On the ribonuclease VapC22, the surface this nanobody covers is mostly helical, with a little loop and strand. Leucines, isoleucines and a phenylalanine lie among polar and charged side chains, giving a binder both greasy patches and hydrogen-bond partners. Every structure and effect on binding described here is computed, not measured in a laboratory.

Target: MQNINNGLVLDTHVLLWSLLQPEELSEQIKHKINLAQENSQLFLSSISLWEIAILNFKKRINIYKPIKDFLNSITNINGLSIKDISPEIAAESISLMDDFHGAPADRIIVATVKCLGATLLTRDQKILNWAKLGHIKSISI

Starting nanobody: QLQLVESGGGLVQAGGSMRLSCAASRNSGLILMGWHRQAPGKQRELVAKIFVEVTHYADSVKGRFTISRDNTKNTVYLQMNSLKVEDTAVYYCAAGELLTSFSYWGQGTQVTVSS

Co-folded model of the target and the binder:
């Protein structure tokens, strides 16, 4: 059963793998991402832009141009919607149930997924385990 | 509609260098550009791709090939150094508006590396 009715939210690393290391993604996952993008149901939390800047600052990724220009290029991808941190998302991020222990950025991403009713693509096992309790839909990559 | 036109292919001696160019009829809406190649009897394979100025290379060409993009000319380049006979293939320019796939392809240009 493949149910992505309300779209896909990429966590930060999934976006980066899509752009920089697509061999980390199976053909099935690439197909899901492409379909969501074609239907304008592919989402990224704005907090992921900040996480990318941090990864570049810490030299965990190599961006050889000003990071602002790279981030602007992400926001200009057709079919990818950047979701800002609304009051609803901010409030939801602190109300997560069953002892969610993610970092602040993870809380915002998960809250965004929940408020959209979307499906999260992630490799984060802690988030996947929490999601299995019924809190959100998620797909492991 | 997007048209991609490759140039710069031909015959080269092993150890030599060659630069391929690909002119795009527009630049707007394109997030990925890249080069693929197909040797006789083999499947087409990614050689290099570029998102903005961030590059990715197949392992077989790392350190020898360089992709670059000049948005003022709507052109992507592949600089190929230290060429090997195994690099002989038809090289295709590609572009995409999707995050993980290329949707537009050139007609290809032959690169032949002789020993």
């Amino acid at each position: 059963m493949q149910n992505i009715n309300n779209g896909l939210v990429l966590d930060t690393h999934v976006l980066l793998w899509s752009l920089l290391q697509p061999e980390e993604l199976s053909e099935q996952i690439k197909h899901k991402i492409n379909l969501a993008q074609e239907n304008s149901q592919l989402f990224l939390s704005s907090i992921s832009l900040w996480e990318i800047a941090i990864l570049n600052f810490k030299k965990r990724i190599n961006i050889y141009k000003p990071i602002k220009d790279f981030l602007n290029s992400i926001t200009n991808i057709n079919g990818l919607s950047i979701k800002d941190i609304s009051p609803e998302i901010a409030a939801e991020s602190i109300s997560l149930m069953d002892d969610f222990h993610g970092a602040p950025a993870d809380r915002i991403i998960v809250a965004t997924v929940k408020c959209l009713g979307a499906t999260l693509l992630t490799r984060d096992q802690k988030i996947l385990n929490w999601a299995k309790l019924g809190h959100i839909k998620s797909i492991s990559i | 509609q997007l048209q991609l036109v490759e140039s710069g292919g031909g015959l080269v001696q092993a150890g030599g260098s060659m630069r391929l160019s690909c002119a795009a009829s527009r630049n707007s809406g394109l997030i990925l550009m890249g080069w693929h190649r197909q040797a006789p009897g083999k499947q087409r394979e990614l050689v290099a791709k570029i998102f903005v100025e961030v590059t990715h290379y197949a392992d077989s060409v790392k350190g020898r090939f360089t992709i670059s993009r000049d948005n003022t000319k709507n052109t992507v380049y592949l600089q190929m150094n230290s060429l090997k006979v195994e690099d002989t293939a038809v090289y295709y320019c590609a572009a995409g508006e999707l995050l993980t796939s290329f949707s537009y392809w050139g007609q290809g240009t032959q690169v032949t590396v002789s020993s």

Residues are numbered sequentially along each chain, not by an antibody scheme. Each design changes the nanobody's binding loops (CDR1, CDR2 or CDR3) and is compared with the current lead it is built from, initially the starting sequence.

Would glutamine in place of both Ile31 and Phe51, with isoleucine in place of Leu98, be expected to mature affinity?

Prediction: No, it erodes affinity. In the current lead, Ile31 in CDR1 touches target Ile77, Phe51 in CDR2 meets target Leu19, Phe70 and Ile77, and Leu98 in CDR3 lies against target Asn34, Gln37 and Glu38. The variant cannot be placed reliably, though polar glutamines plausibly suit those greasy partners poorly.

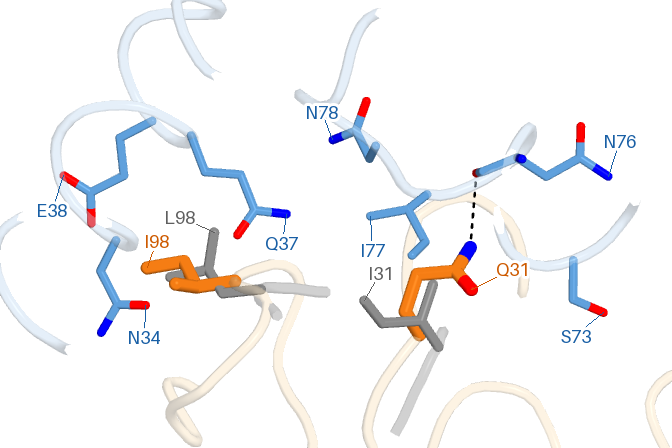
Isoleucine in place of Leu98 and glutamine in place of Ile31, with old side chains gray, new ones orange and target residues, including Gln37 and Ile77, blue. Each close-up shows one of several predicted models, with close polar atoms joined by dashes; the text follows the consensus of the predictions, so the two can differ.

What do tryptophan in place of Lys49, glutamine in place of Phe51 and tyrosine in place of Leu99 do to modelled affinity?

Prediction: They lower it. Lys49 in CDR2 rests on target Pro22, while Leu99 in CDR3 touches target Ser18 and Leu19 and hydrogen-bonds through its backbone to target Gln37. With no trustworthy pose for the variant, the contacts cannot say which change hurts.

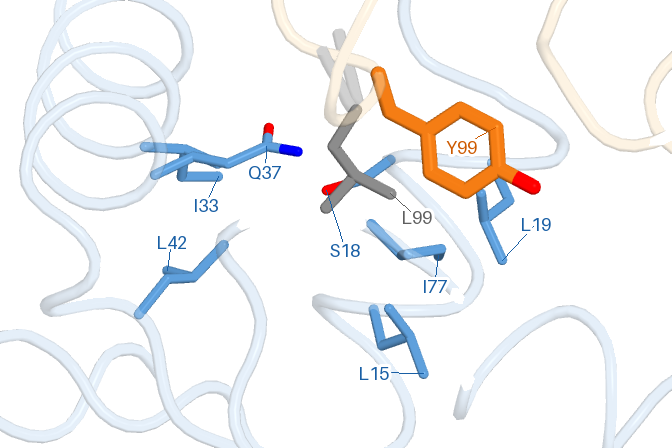
Tyrosine in place of Leu99, overlaid on the earlier pose near target Ser18, Leu19 and Gln37.

Good or bad for predicted binding: tryptophan in place of Lys49, tyrosine in place of Glu53 and asparagine in place of Leu99?

Prediction: Bad. Glu53 in CDR2 sits against target Lys65, so this design removes a complementary charge as well as the greasy side chain at 99. Either could matter, as could the bulky tryptophan, but the new arrangement is uncertain.

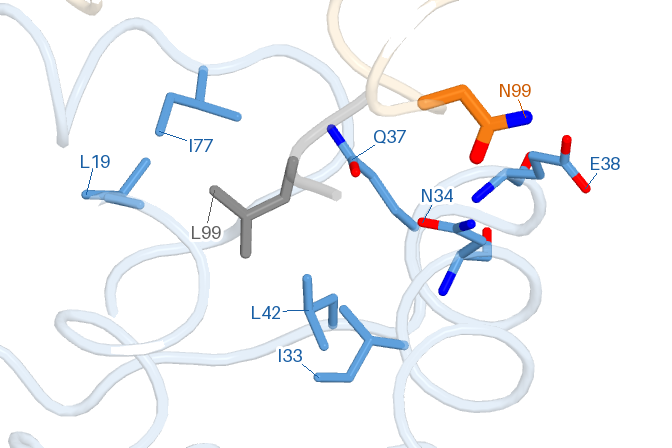
Asparagine in place of Leu99, overlaid on the earlier pose near target Leu19, Ile33 and Gln37.

Assume we introduce tryptophan in place of Phe51, histidine in place of Leu98 and tyrosine in place of Thr100. Is binding predicted to drop?

Prediction: Yes, it drops. Thr100 in CDR3 touches target Ser18 and Lys30 and hydrogen-bonds to target Asn34. Three contacting side chains change together and no dependable pose emerges, so this says little about any one ring.

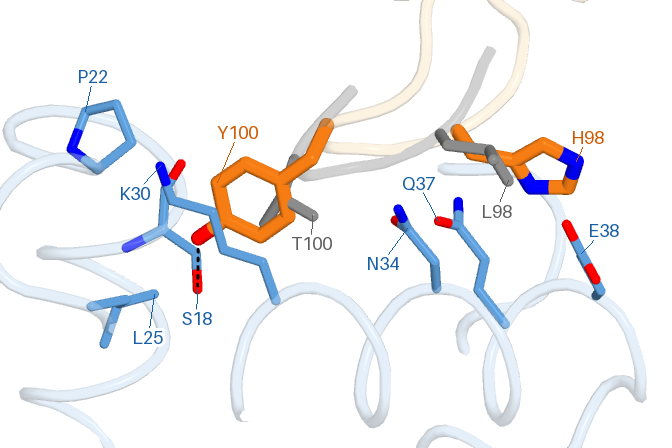
Tyrosine in place of Thr100 and histidine in place of Leu98, near target Lys30, Asn34 and Glu38.

If we put methionine in place of Phe51, alanine in place of Val54 and threonine in place of Leu98, do we lose computed affinity?

Prediction: Yes, affinity falls. Val54 in CDR2 leans on target Leu20. All three changes trim hydrophobic bulk, which may loosen the fit, although the variant's position is too doubtful to check.

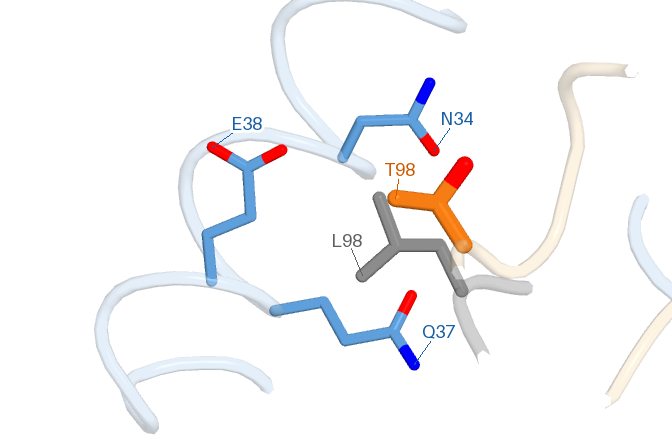
Threonine in place of Leu98, beside target Asn34, Gln37 and Glu38.

Does phenylalanine in place of Thr100 improve complementarity at the modelled interface?

Prediction: Yes, binding improves. The ring keeps threonine's contacts with target Ser18 and Lys30 and extends to Pro22, Leu25 and Ile33. It also lies against target Asn34, to which its backbone hydrogen-bonds. It seems to fill a largely hydrophobic pocket that threonine cannot span.

Elsewhere, binder Phe51 leaves target Ile77 and binder Leu99 leaves target Ser18 and Leu19. Even so, this design becomes the current lead.

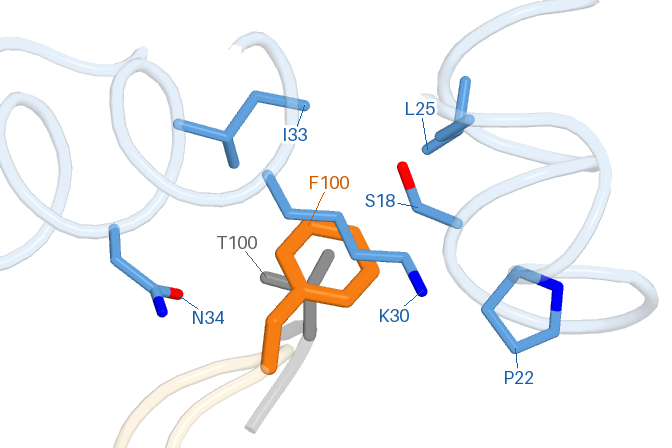
Phenylalanine in place of Thr100, among target Pro22, Leu25, Lys30 and Ile33.

Would glutamate in place of Phe100 be predicted to mature affinity?

Prediction: No, it erodes affinity severely. The ring is gone and the nanobody has no convincing placement. Target Lys30 might seem a partner for an acid, but burying a charge beside target Leu25 and Ile33 probably costs much more than that pairing could return.

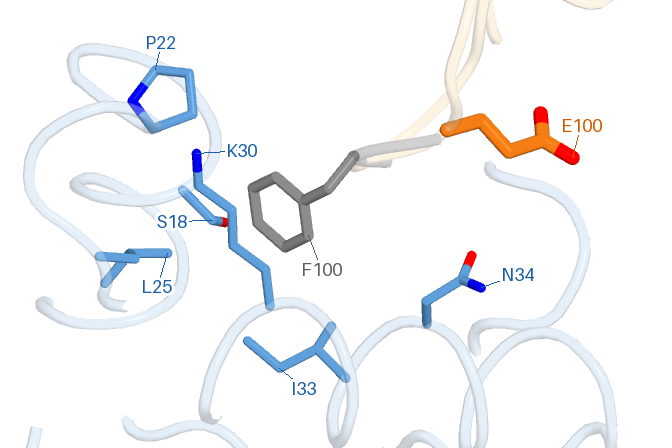
Glutamate in place of Phe100, near target Leu25, Lys30 and Ile33.

What does phenylalanine in place of Gly29 do to computed affinity?

Prediction: Nothing meaningful; affinity holds steady. This CDR1 glycine has no lasting contact, and the ring only grazes target Asn76. Binder Phe51, Val52 and Leu99 gain packing against target Ile77, Ser73 and Gln37 respectively, while binder Glu97 loses its backbone hydrogen bond to Gln37. These shifts may cancel, and the change is not kept.

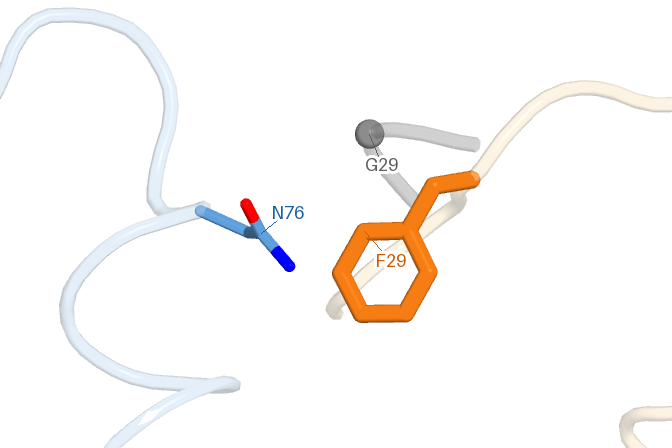
Phenylalanine in place of Gly29 near target Asn76, with the old binder overlaid on the new pose.

Good or bad for predicted binding: leucine in place of both Phe51 and Val52, with tryptophan in place of Glu53?

Prediction: Good, by a wide margin. Leu51 keeps the contact with target Leu19. Where Val52 only brushes target Ser73, Leu52 settles against both Ser73 and Ile77. Trp53 gives up a salt bridge to target Lys65 but lies against that lysine and target Asp69. Better packing along CDR2 is a plausible reason, though no single change can take the credit. All three enter the current lead.

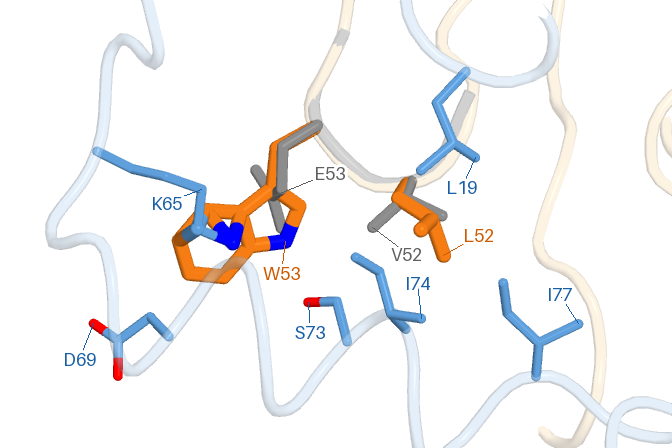
Tryptophan in place of Glu53 and leucine in place of Val52, near target Lys65, Asp69, Ser73 and Ile77.

Suppose we introduce glycine in place of Trp53, glutamine in place of Leu98 and phenylalanine in place of Leu99. Is binding predicted to drop?

Prediction: Yes, it drops. Gly53 loses tryptophan's contacts, and Gln98 gains a hydrogen bond to the backbone of target Asn34 but lets go of target Glu38. Phe99 keeps leucine's backbone bond and adds packing against target Leu15, Ser18, Leu19, Ile33, Gln37 and Ile77. That extra contact is apparently not enough.

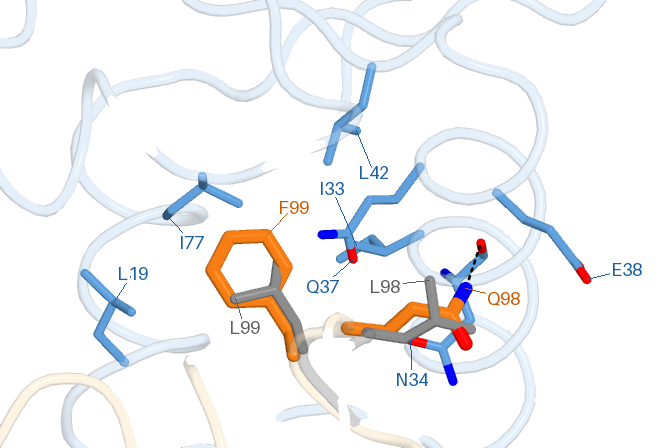
Phenylalanine in place of Leu99 and glutamine in place of Leu98, near target Leu19, Asn34 and Gln37.

If we put isoleucine in place of Leu30, glycine in place of Trp53 and phenylalanine in place of Leu99, do we lose modelled affinity?

Prediction: No, affinity is kept. Neither residue at 30 in CDR1 holds a target contact. Gly53 merely skims target Tyr64, while Phe99 again spreads across target residues including Leu15, Leu19 and Ile77. The previous design shares those two changes, which points to its Gln98 as the likely liability. The current lead stays.

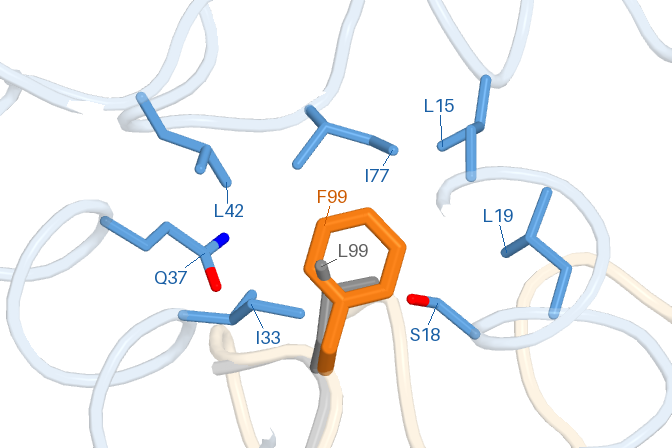
Phenylalanine in place of Leu99, among target Leu15, Leu19, Leu42 and Ile77.

Do leucine in place of Val54, isoleucine in place of Leu99 and tryptophan in place of Phe100 improve complementarity at the modelled interface?

Prediction: No, binding worsens sharply. Leu54 reaches beyond target Leu20 to Leu19 and Phe70, and Ile99 keeps the backbone bond. Trp100 touches the same residues as phenylalanine but trades the hydrogen bond to target Asn34 for one to the backbone of target Ser18. Crowding is possible, but the contacts do not explain so large a loss.

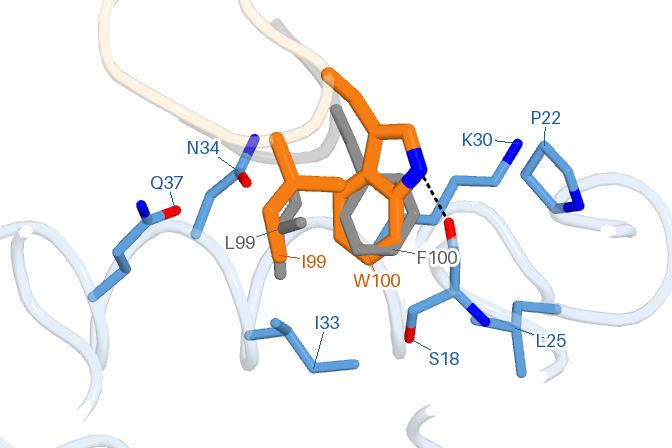
Tryptophan in place of Phe100 and isoleucine in place of Leu99, near target Ser18, Asn34 and Gln37.

Would isoleucine in place of Val54, phenylalanine in place of Leu99 and methionine in place of Phe100 be expected to mature affinity?

Prediction: No, they erode it badly. Ile54 adds target Leu19 and Phe70, and Phe99 adds target Ser18, Leu42 and Ile77. Met100, however, loses target Pro22 and Asn34, hydrogen bond included. A flexible chain may be a poor substitute for the ring, though enlarging residue 54 could also contribute.

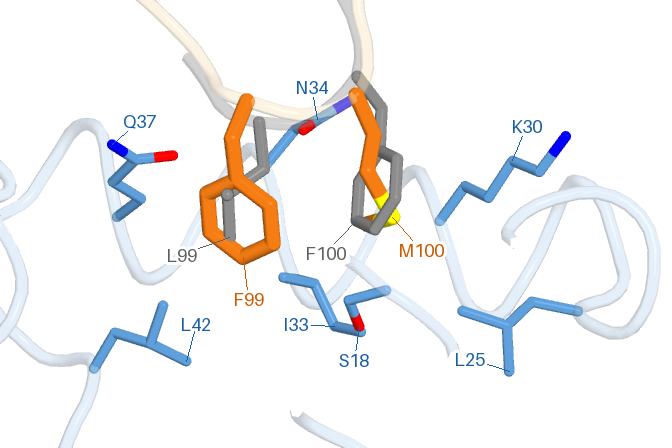
Methionine in place of Phe100 and phenylalanine in place of Leu99, near target Ser18, Ile33 and Leu42.

What do tyrosine in place of both Leu52 and Trp53, and phenylalanine in place of Val54, do to computed affinity?

Prediction: They lower it. Tyr52 adds target Leu19 and a hydrogen bond to the backbone of target Ser73. Tyr53 exchanges target Asp69 for Ile63 and Phe70, bonding to the Ile63 backbone, and Phe54 also reaches Phe70. Contacts alone do not account for the decline; three consecutive rings may strain the loop.

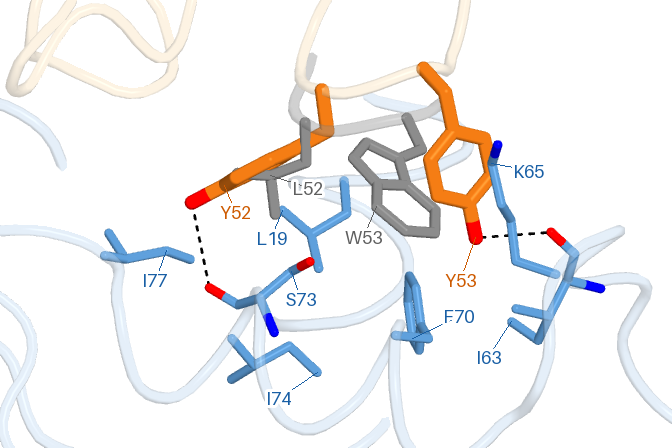
Tyrosine in place of both Trp53 and Leu52, near target Ile63, Lys65 and Ser73.

Good or bad for predicted binding: leucine in place of Phe100?

Prediction: Bad. Leucine still meets target Ser18, Leu25, Lys30 and Ile33 but, like methionine, misses Pro22 and Asn34 and loses the backbone bond. This isolated change suggests that being hydrophobic is not sufficient here, and that the ring's reach and flat shape matter.

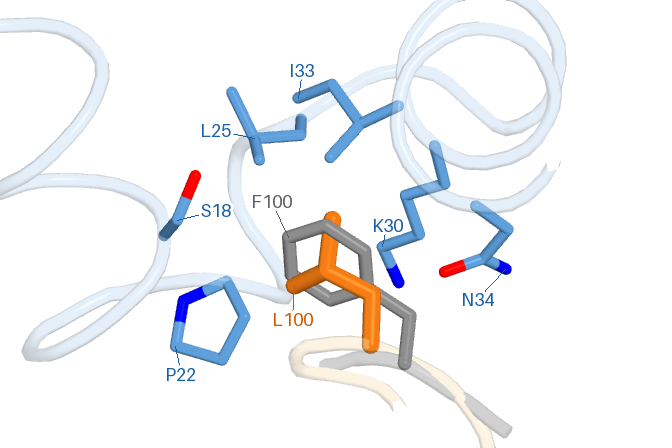
Leucine in place of Phe100, near target Pro22, Leu25, Ile33 and Asn34.

Assume we introduce aspartate in place of Ser28, valine in place of Leu52 and glycine in place of Trp53. Is binding predicted to drop?

Prediction: No, it rises. Val52 keeps target Ser73 and Ile77 and adds Leu19. Gly53 gives up target Lys65 and Asp69, and residue 28 in CDR1 has no stable contact before or after. Glycine may let the loop seat valine better, but the changes are not separated here. This design becomes the current lead.

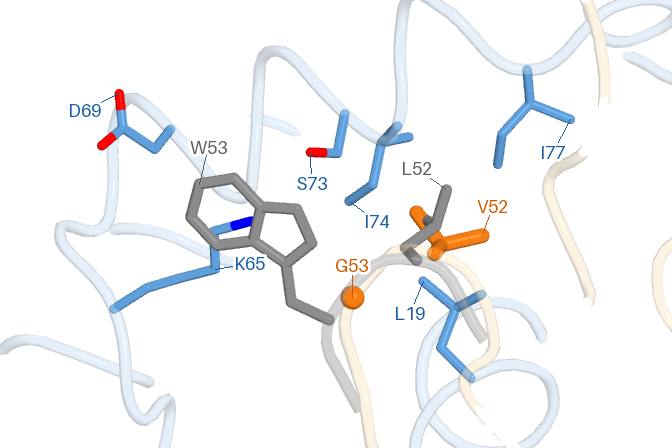
Valine in place of Leu52 and glycine in place of Trp53, near target Leu19, Lys65, Ser73 and Ile77.

If we put histidine in place of Ser101, do we lose modelled affinity?

Prediction: No, affinity is kept. Either side chain at this CDR3 position makes only glancing contact with target Asn34, so there seems little to gain or lose. Serine stays.

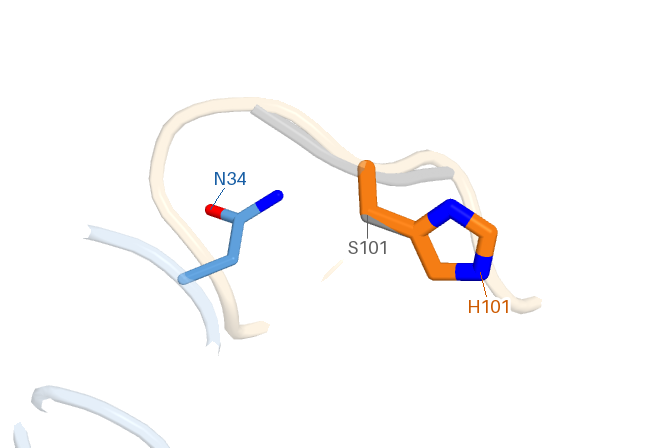
Histidine in place of Ser101, beside target Asn34.

The best design overall carries aspartate in place of Ser28, leucine in place of Phe51, glycine in place of Glu53 and phenylalanine in place of Thr100, with residue 52 back at valine. It is predicted to bind far better than the start, and its interface is modelled with confidence.

Final nanobody: QLQLVESGGGLVQAGGSMRLSCAASRNDGLILMGWHRQAPGKQRELVAKILVGVTHYADSVKGRFTISRDNTKNTVYLQMNSLKVEDTAVYYCAAGELLFSFSYWGQGTQVTVSS

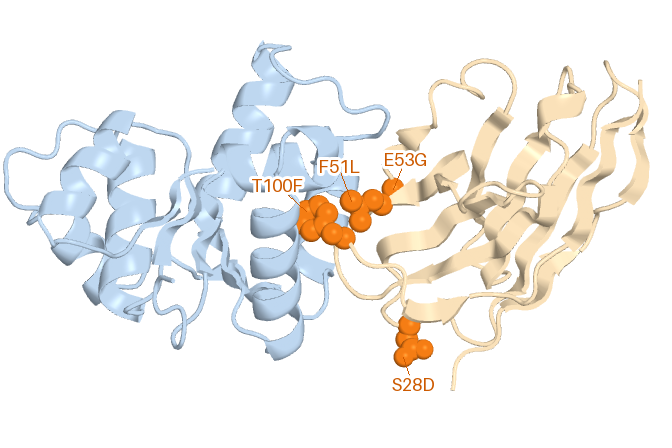
The whole final complex, with the target pale blue, the binder pale orange and side chains that differ from the start as orange spheres.

So what does VapC22 want from a binder? The predictions most clearly favor phenylalanine at binder position 100, spanning the pocket from target Pro22 to Asn34. Beside it, they favor leucine at 98 along the target helix, with the backbones of binder Glu97 and Leu99 bonding to target Gln37. Extra side-chain contact at 99 brings no demonstrated gain.

Elsewhere, the favored design uses modest hydrophobic side chains: binder Ile31, Leu51, Val52 and Val54 cover target Leu19, Leu20, Ser73 and Ile77. Binder His56 rests on target Leu20 and Pro22 and hydrogen-bonds to the Leu19 backbone, while position 53 can do without a side chain.

The predictions argue against an acidic or smaller residue at 100. Less firmly, since these changes come in groups, they disfavor tryptophan there, polar residues at 31, 51 or 98, larger ones at 54, and a run of aromatic rings across 52 to 54.